Q: The target is a mosquito (Culicidae) protein listed as a serine/threonine kinase, possibly just one domain of it. The site mixes charged side chains, small polar groups and nonpolar surface, so a binder has to cover the greasy parts while leaving the polar ones with partners or water. The binder here is a 63-residue minibinder.

Target sequence: MKFFIVALALVALVAAQEEDGDKYTTRYDNIDLDEILKSDRLFKNYYNCLVDEGRCTAEGSYLKRILPDALETNCAKCSDKQRDDGVRAIKYMADNRAEEWKVLKARFDPENKYVEKYLADAEKEGIKL

Starting binder: QSPREAFLERVLREIYADPDDLRLLRHYDPEDAEEAVVEELRERGIEPPDSAATKRLIARVTA

Predicted starting complex, target first:
Amino acid sequence: MKFFIVALALVALVAAQEEDGDKYTTRYDNIDLDEILKSDRLFKNYYNCLVDEGRCTAEGSYLKRILPDALETNCAKCSDKQRDDGVRAIKYMADNRAEEWKVLKARFDPENKYVEKYLADAEKEGIKL
Amino acid sequence: QSPREAFLERVLREIYADPDDLRLLRHYDPEDAEEAVVEELRERGIEPPDSAATKRLIARVTA
Repeated sequence: MKFFIVALALVALVAAQEEDGDKYTTRYDNIDLDEILKSDRLFKNYYNCLVDEGRCTAEGSYLKRILPDALETNCAKCSDKQRDDGVRAIKYMADNRAEEWKVLKARFDPENKYVEKYLADAEKEGIKL
Repeated sequence: QSPREAFLERVLREIYADPDDLRLLRHYDPEDAEEAVVEELRERGIEPPDSAATKRLIARVTA
């Protein structure tokens, strides 16, 4: 070989790092959970999004996408607000939206794996799983 | 804005008069927002305009 050509197909390694890889985005942390929960129309929209029976807002789509990881990791990537909102939302649904709560549990925890894993912590927060 | 688009804007402002419905329309992804509007118009027997006009109407109503 008289010479070699390092054929650099210059692959720009573009790492899309719009977010911290260790945490969920906080883009939607401005959203007021209480406004959603007290409005039957807003609550039903988010519910229908999560169960694939309606259109999602951008935040609803994100919530649906991260829920399996959040359940598996006990919200390890959550901001403080996201964790607090999650606890408050579950408590509200268990108390006031029992039918929708039952459907959501069946969809995201069909084997009761997370209910069993987190029962003690939920009882400390006053949550009936 | 054409007379037809002015009529459609007025109809959409009535459809989305509820602040929660307007908030949802504003925060859907653009393609989903367009489909939502088209569905509402068809349910009322109103022929939806083309995609470009629909996007303009959504932008005005949700502004």

How do the two meet?

A: The binder's second helix lies against target Arg41, Leu42 and Asn45. The loop after it meets the target loop from Arg55 to Thr57, and the third helix gathers around target Arg55. All structures and binding effects here are computed estimates, which only experiments could confirm.

Q: The starting design is the current lead. Its loop residue Tyr28 hydrogen-bonds to target Asn45 and rests against Arg55, Cys56 and Thr57. How would you describe the impact of Y28F on binding?

A: Negative, most likely. The candidate has no reliable modelled pose. Phenylalanine lacks only the hydroxyl, so the bond to target Asn45 may matter in this design.

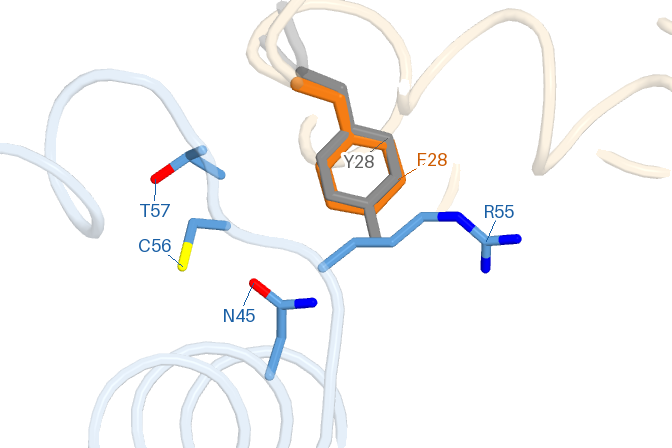
Y28F beside target Asn45, Arg55, Cys56 and Thr57, with the old side chain gray, the new one orange and target residues blue. The close-ups each come from a single predicted structure, whose polar contacts are dashed; the text follows the consensus of the predictions, so the two can differ.

Q: Binder Asp29, in the same loop, only grazes target Cys56 and Ala58. Predict the consequence of D29E for target engagement.

A: Probably stronger engagement, and this candidate becomes the current lead. Glu29 keeps those light contacts and also brushes target Ser61. The extra methylene plausibly lets the same charge reach a polar partner.

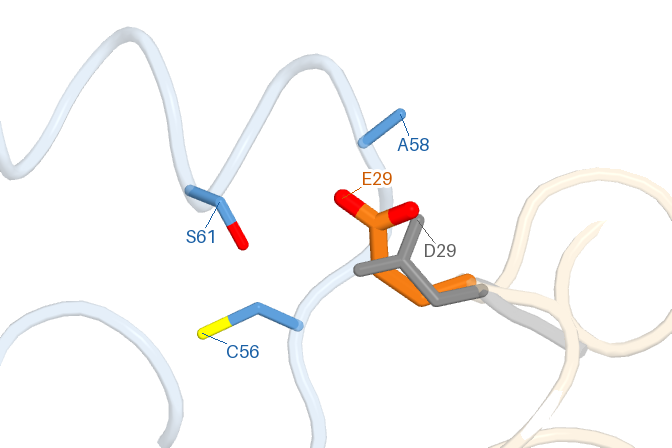
D29E with target Cys56, Ala58 and Ser61.

Q: In the binder's second helix, Asp20 hydrogen-bonds to target Ser39 and lies against Arg41 and Leu42. Does D20V bring stronger binding than the current lead's?

A: No; predicted binding is about equal, so Asp20 stays. Valine keeps the packing without the hydrogen bond. Elsewhere, binder Asp32 gains a hydrogen bond to the backbone of target Cys56, while binder Asp21 stops packing against target Arg41. These changes may cancel.

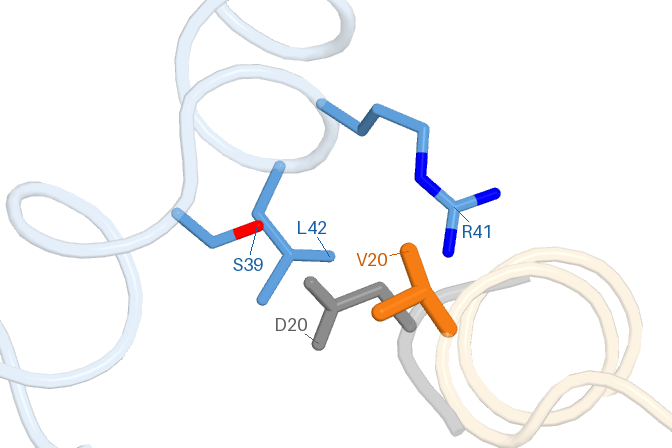
D20V with target Ser39, Arg41 and Leu42.

Q: Ala36, in the binder's third helix, touches target Arg55. What impact would A36Q have on binding?

A: Negligible, most likely, and it is not carried forward. Glutamine keeps the contact and adds a hydrogen bond to Arg55, which perhaps only repays the cost of ordering a flexible side chain.

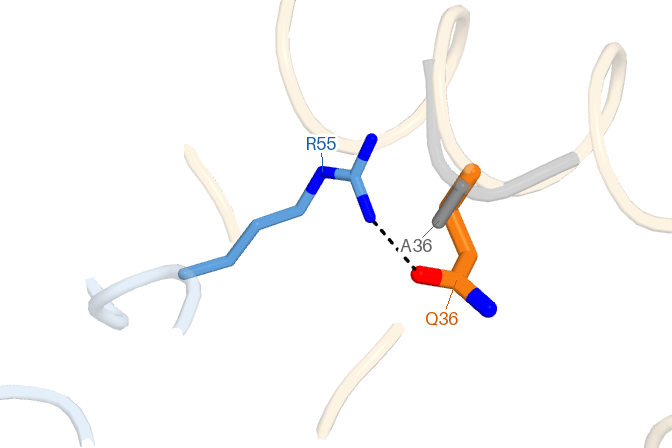
A36Q with target Arg55.

Q: Back at binder Asp20, with its bond to target Ser39 and its packing against Arg41 and Leu42, what do you predict for D20S?

A: Probably weaker engagement. Serine keeps those contacts, although binder Asp32 no longer leans on target Arg55. Since valine is tolerated without the hydrogen bond, serine may simply fill the space less well, but the local contacts do not explain the drop.

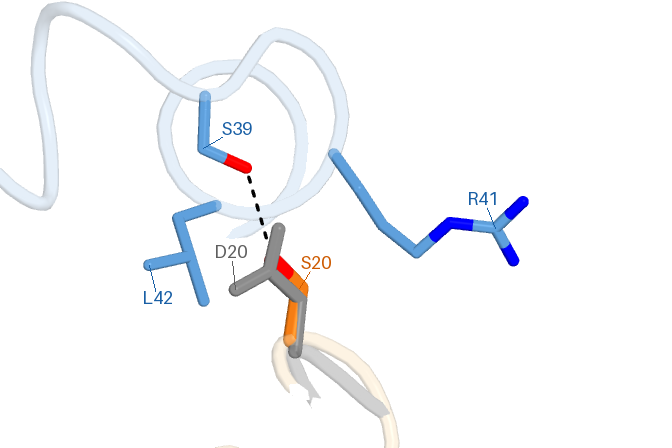
D20S with target Ser39, Arg41 and Leu42.

Q: Binder Tyr28 links target Asn45 with the loop from Arg55 to Thr57. Does Y28H improve on the current lead?

A: No, predicted binding weakens sharply, and no trustworthy pose emerges. Histidine is aromatic and can hydrogen-bond, but its smaller, more polar ring probably covers the target loop poorly.

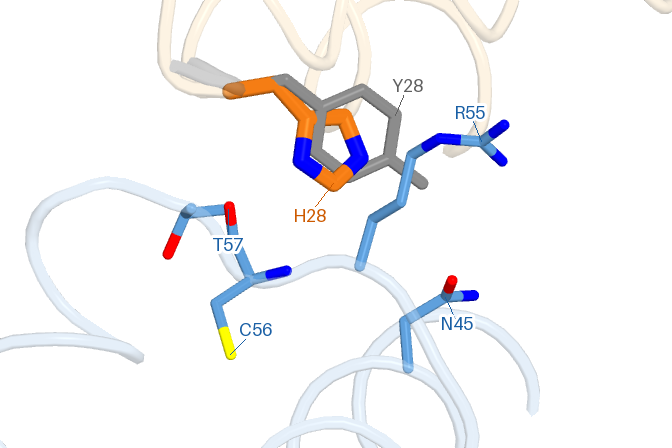
Y28H with target Asn45, Arg55, Cys56 and Thr57.

Q: Arg23, in the binder's second helix, forms a salt bridge with target Glu35 and sits against Leu42. How would you describe the impact of R23G?

A: Negative, most likely. The binder's placement becomes uncertain. Glycine removes the side chain that covers target Leu42 and also tends to loosen helices, and either effect could be responsible.

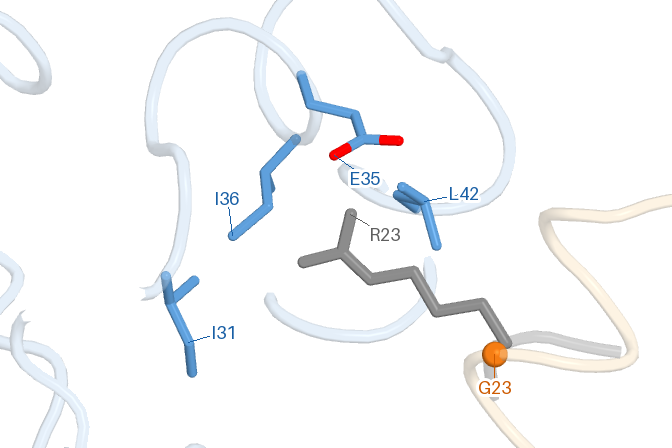
R23G with target Ile31, Glu35, Ile36 and Leu42.

Q: Y28L replaces the binder tyrosine that contacts target Asn45, Arg55, Cys56 and Thr57 with a branched aliphatic residue. Predict the consequence.

A: Probably much weaker engagement, with no dependable pose to inspect. Hydrophobicity alone seems insufficient here, as leucine has neither the flat face nor the reach of tyrosine.

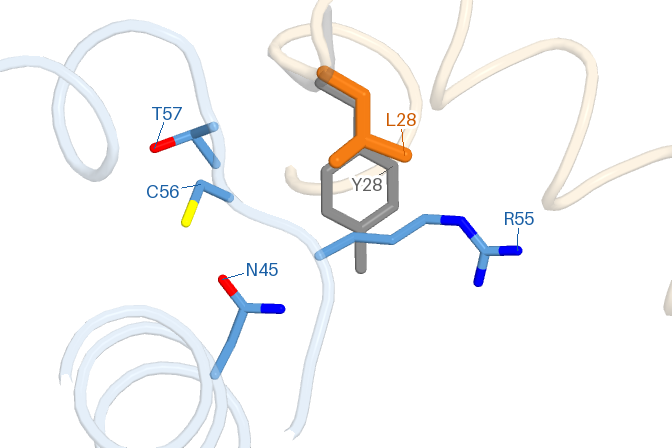
Y28L with target Asn45, Arg55, Cys56 and Thr57.

Q: The binder has its own Glu35, in the third helix, which forms a salt bridge with target Arg55 in the current lead. Does E35D strengthen binding?

A: No; it is expected to roughly match the current lead, which keeps Glu35. The shorter aspartate hardly reaches Arg55. This particular bridge may be dispensable as long as a negative charge remains nearby.

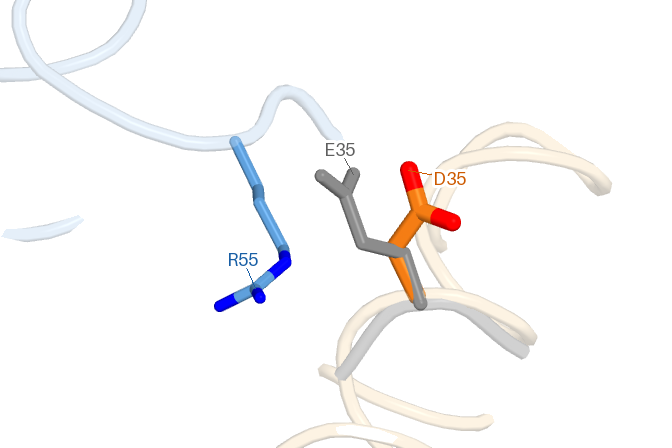
Binder mutation E35D with target Arg55.

Q: D20Y puts an aromatic ring where binder Asp20 meets target Ser39, Arg41 and Leu42. What is the impact on binding?

A: Strongly negative, most likely. The complex cannot be modelled with confidence. A position that accepts aspartate or valine may have too little room for tyrosine.

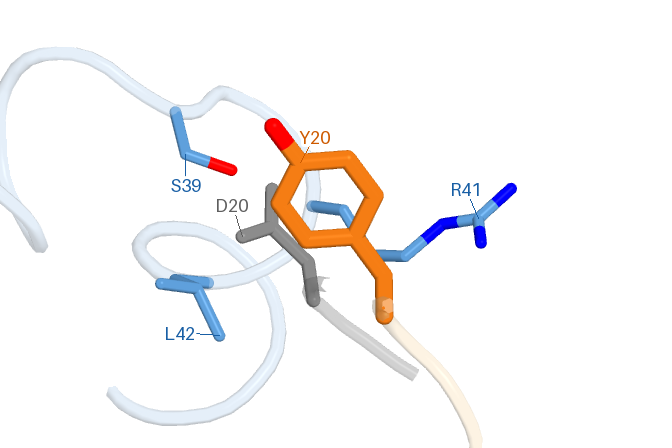
D20Y with target Ser39, Arg41 and Leu42.

Q: Next along the binder's second helix, Asp21 lies against target Arg41 and forms a salt bridge with it. What would D21P do to engagement?

A: Probably weaken it, and the pose is left unresolved. Proline cannot pair with the arginine's charge, and it also restricts the backbone. This candidate does not separate the two possible causes.

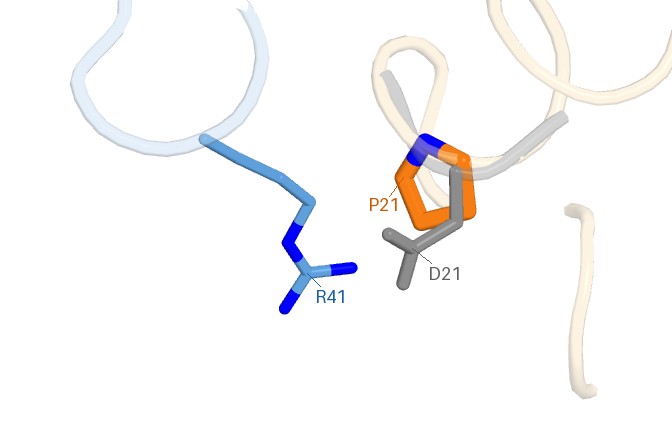
D21P with target Arg41.

Q: Asp32, in the binder's third helix, touches target Arg55 and makes a backbone hydrogen bond with it. Does D32Y bind more strongly than the current lead?

A: Yes, stronger binding is predicted, and the current lead now carries D29E/D32Y. Tyr32 gives up the hydrogen bond but lies against both target Arg55 and Cys56. Aromatic rings pack well against arginine, and the broader contact probably outweighs the lost bond.

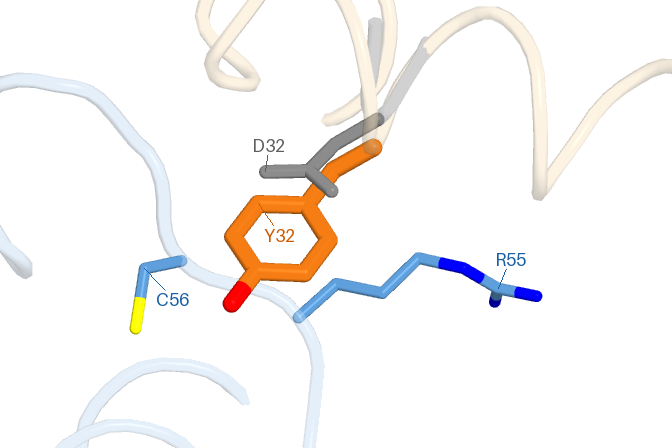
D32Y with target Arg55 and Cys56.

Q: In this lead, binder Tyr28 still bonds to target Asn45 and covers Arg55 through Thr57. How would you describe the impact of Y28S?

A: Heavily negative, most likely, and no convincing pose is found. Serine offers a hydroxyl, but presumably on too short a side chain to stand in for tyrosine's, and with no ring for packing.

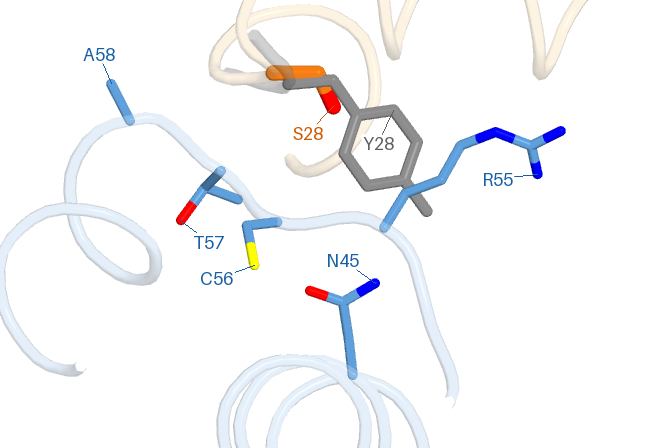
Y28S with target Asn45, Arg55, Cys56, Thr57 and Ala58.

Q: Binder Asp20 also retains its contacts with target Ser39, Arg41 and Leu42. Predict the consequence of D20Y now that Tyr32 is present.

A: Probably far weaker engagement again. This time there is a pose: Tyr20 touches target Ser39 and Leu42, but the hydrogen bond and the Arg41 contact are gone. That fits a ring too bulky to sit where aspartate does.

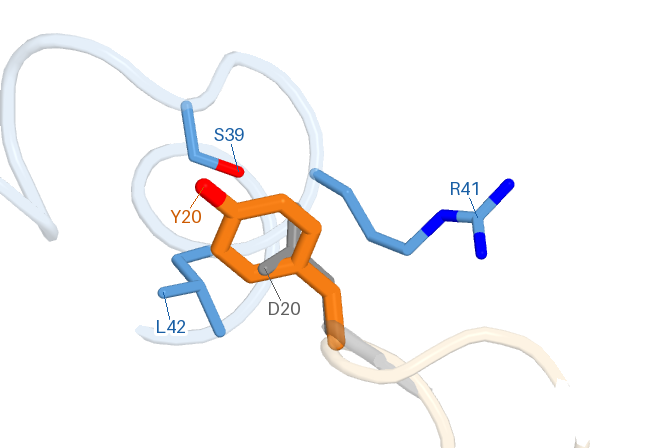
D20Y with target Ser39, Arg41 and Leu42.

Q: Y28N places an amide where binder Tyr28 meets target Asn45 and the Arg55 to Thr57 loop. Does it bring stronger binding?

A: No, computed binding falls steeply, and the bound arrangement is uncertain. An amide could in principle pair with target Asn45, but as with serine, a small polar group appears to be no substitute for the ring.

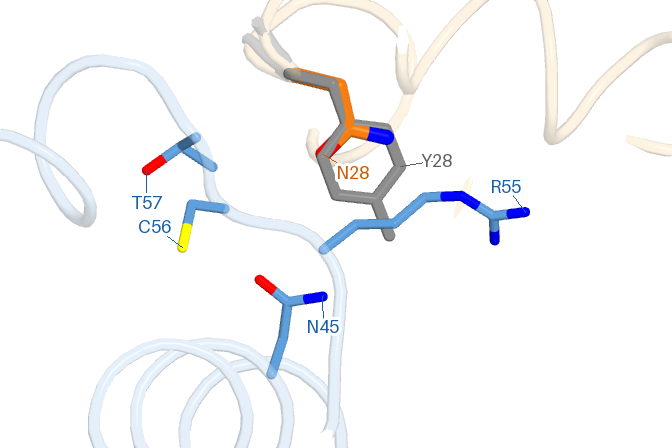
Y28N with target Asn45, Arg55, Cys56 and Thr57.

Q: Leu24, in the binder's second helix, nestles against target Leu42 and Asn45. What impact does L24M have?

A: A large negative one, most likely. Without a reliable pose, contacts cannot explain it. Both residues are hydrophobic and similar in size, so the site may depend on leucine's branched shape, which the more flexible methionine lacks.

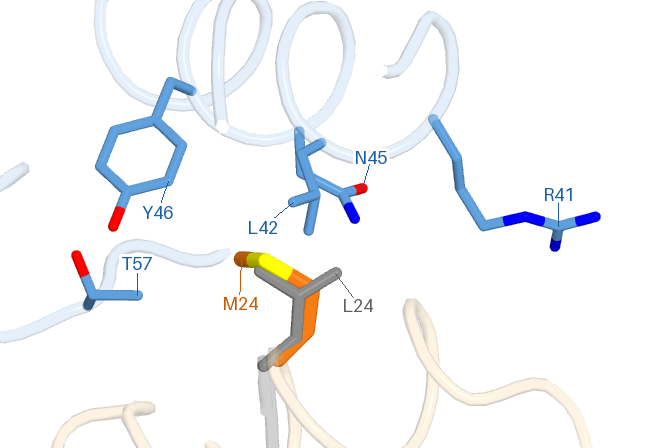
L24M with target Arg41, Leu42, Asn45, Tyr46 and Thr57.

Q: Binder Arg23 still pairs with target Glu35 and touches Leu42. Predict the consequence of R23F for engagement.

A: Probably much stronger engagement, making D29E/D32Y/R23F the current lead. Phe23 loses the salt bridge and keeps the contact with target Leu42. Binder Leu24 now packs against target Arg41, while binder Asp21 retains only its salt bridge there. Taken with the glycine result, this suggests that the position benefits from nonpolar bulk, which a ring supplies without the cost of stripping water from a charge.

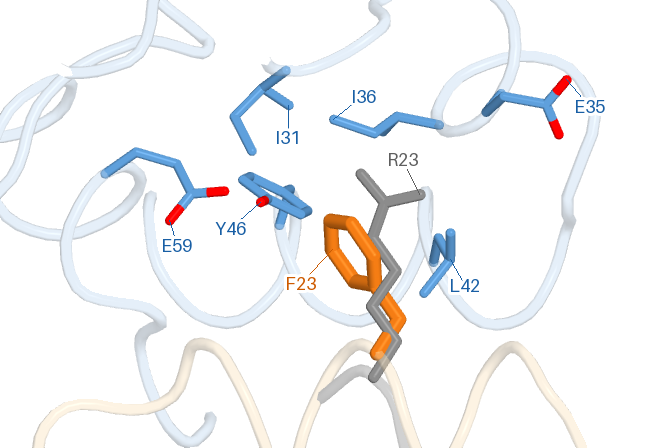
R23F with target Ile31, Glu35, Ile36, Leu42, Tyr46 and Glu59.

Q: Binder Tyr28 keeps its bond to target Asn45 and its packing from Arg55 to Thr57. In this setting, does Y28F bind more strongly than the current lead?

A: No; predicted binding is about the same, and Tyr28 stays. Phe28 rests against the same target residues without the hydrogen bond. The same mutation is unfavorable in the starting design, so a better supported interface may be able to spare the hydroxyl, provided the ring remains.

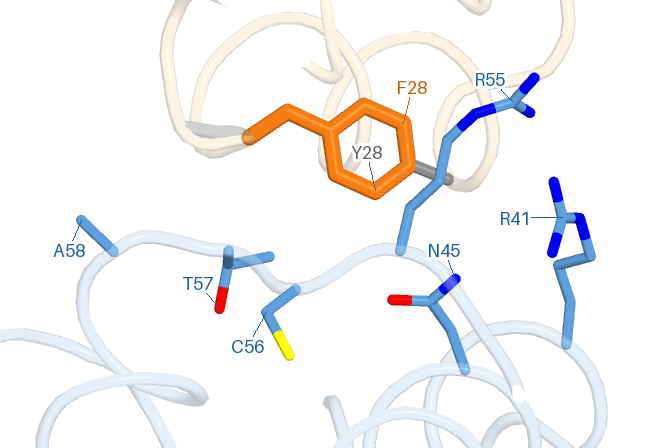
Y28F with target Arg41, Asn45, Arg55, Cys56, Thr57 and Ala58.

Q: Binder Glu35 now lies against target Arg55 as well as pairing with its charge. How would you describe the impact of E35Y?

A: Strongly negative, most likely. Tyr35 makes no lasting target contact, and binder Ala36 loses touch with Arg55, although binder Phe23 gains contacts with target Glu35 and Ile36. Since aspartate is tolerated, the cause may be the lost negative charge near Arg55, or a bulky ring shifting the binder.

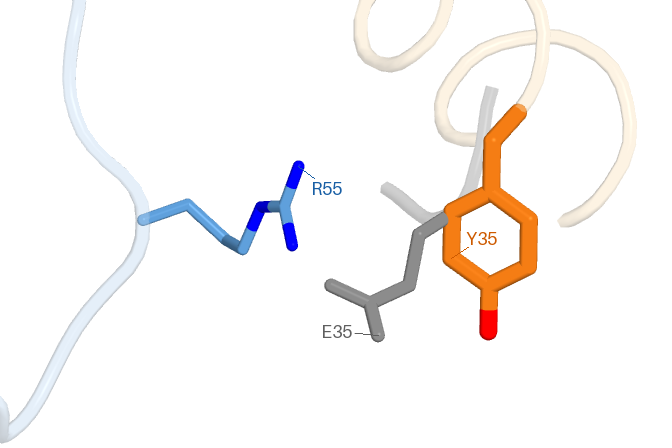
Binder mutation E35Y with target Arg55.

Q: Which candidate comes out best overall?

A: The one carrying R23F/D29E/D32Y, which is predicted to bind far better than the starting design and has a confidently modelled interface. In that model, binder Glu29 hydrogen-bonds to target Ser61, touches Ala58 and pairs backbone to backbone with Cys56.

Its sequence: QSPREAFLERVLREIYADPDDLFLLRHYEPEYAEEAVVEELRERGIEPPDSAATKRLIARVTA

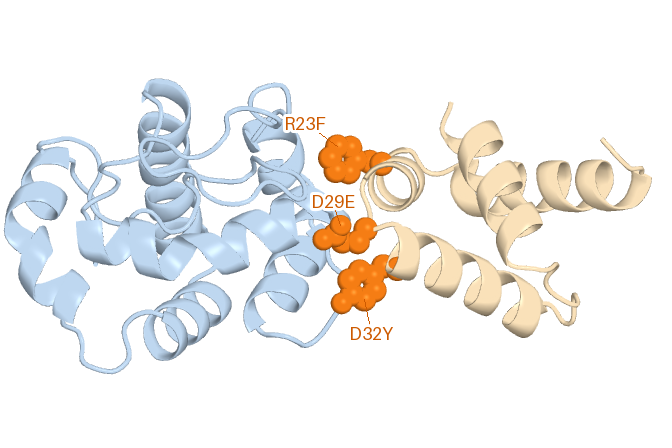
The whole final complex, with the target pale blue, the binder pale orange and the side chains changed by R23F/D29E/D32Y as orange spheres.

Q: What, then, does this target want from a binder?

A: Around target Leu42, the predictions favor well-fitted nonpolar side chains: phenylalanine at binder position 23 and leucine at 24. Beside them, they favor a compact aspartate or valine at 20, and Asp21 facing target Arg41.

Along the target loop, they favor a six-membered aromatic ring at binder position 28, with tyrosine the safer choice, then glutamate at 29 and tyrosine at 32. An acidic residue at binder position 35 suits target Arg55. Binder His27 and Glu39 also contact the target, but no candidate tests their importance.

The predictions disfavor smaller residues at 28, serine or tyrosine at 20, proline at 21, glycine at 23, methionine at 24 and tyrosine at 35. An extra hydrogen bond, as with Gln36, need not help, whereas trading a polar contact for aromatic packing is favored at 23 and 32, where the ring has target surface to lie against.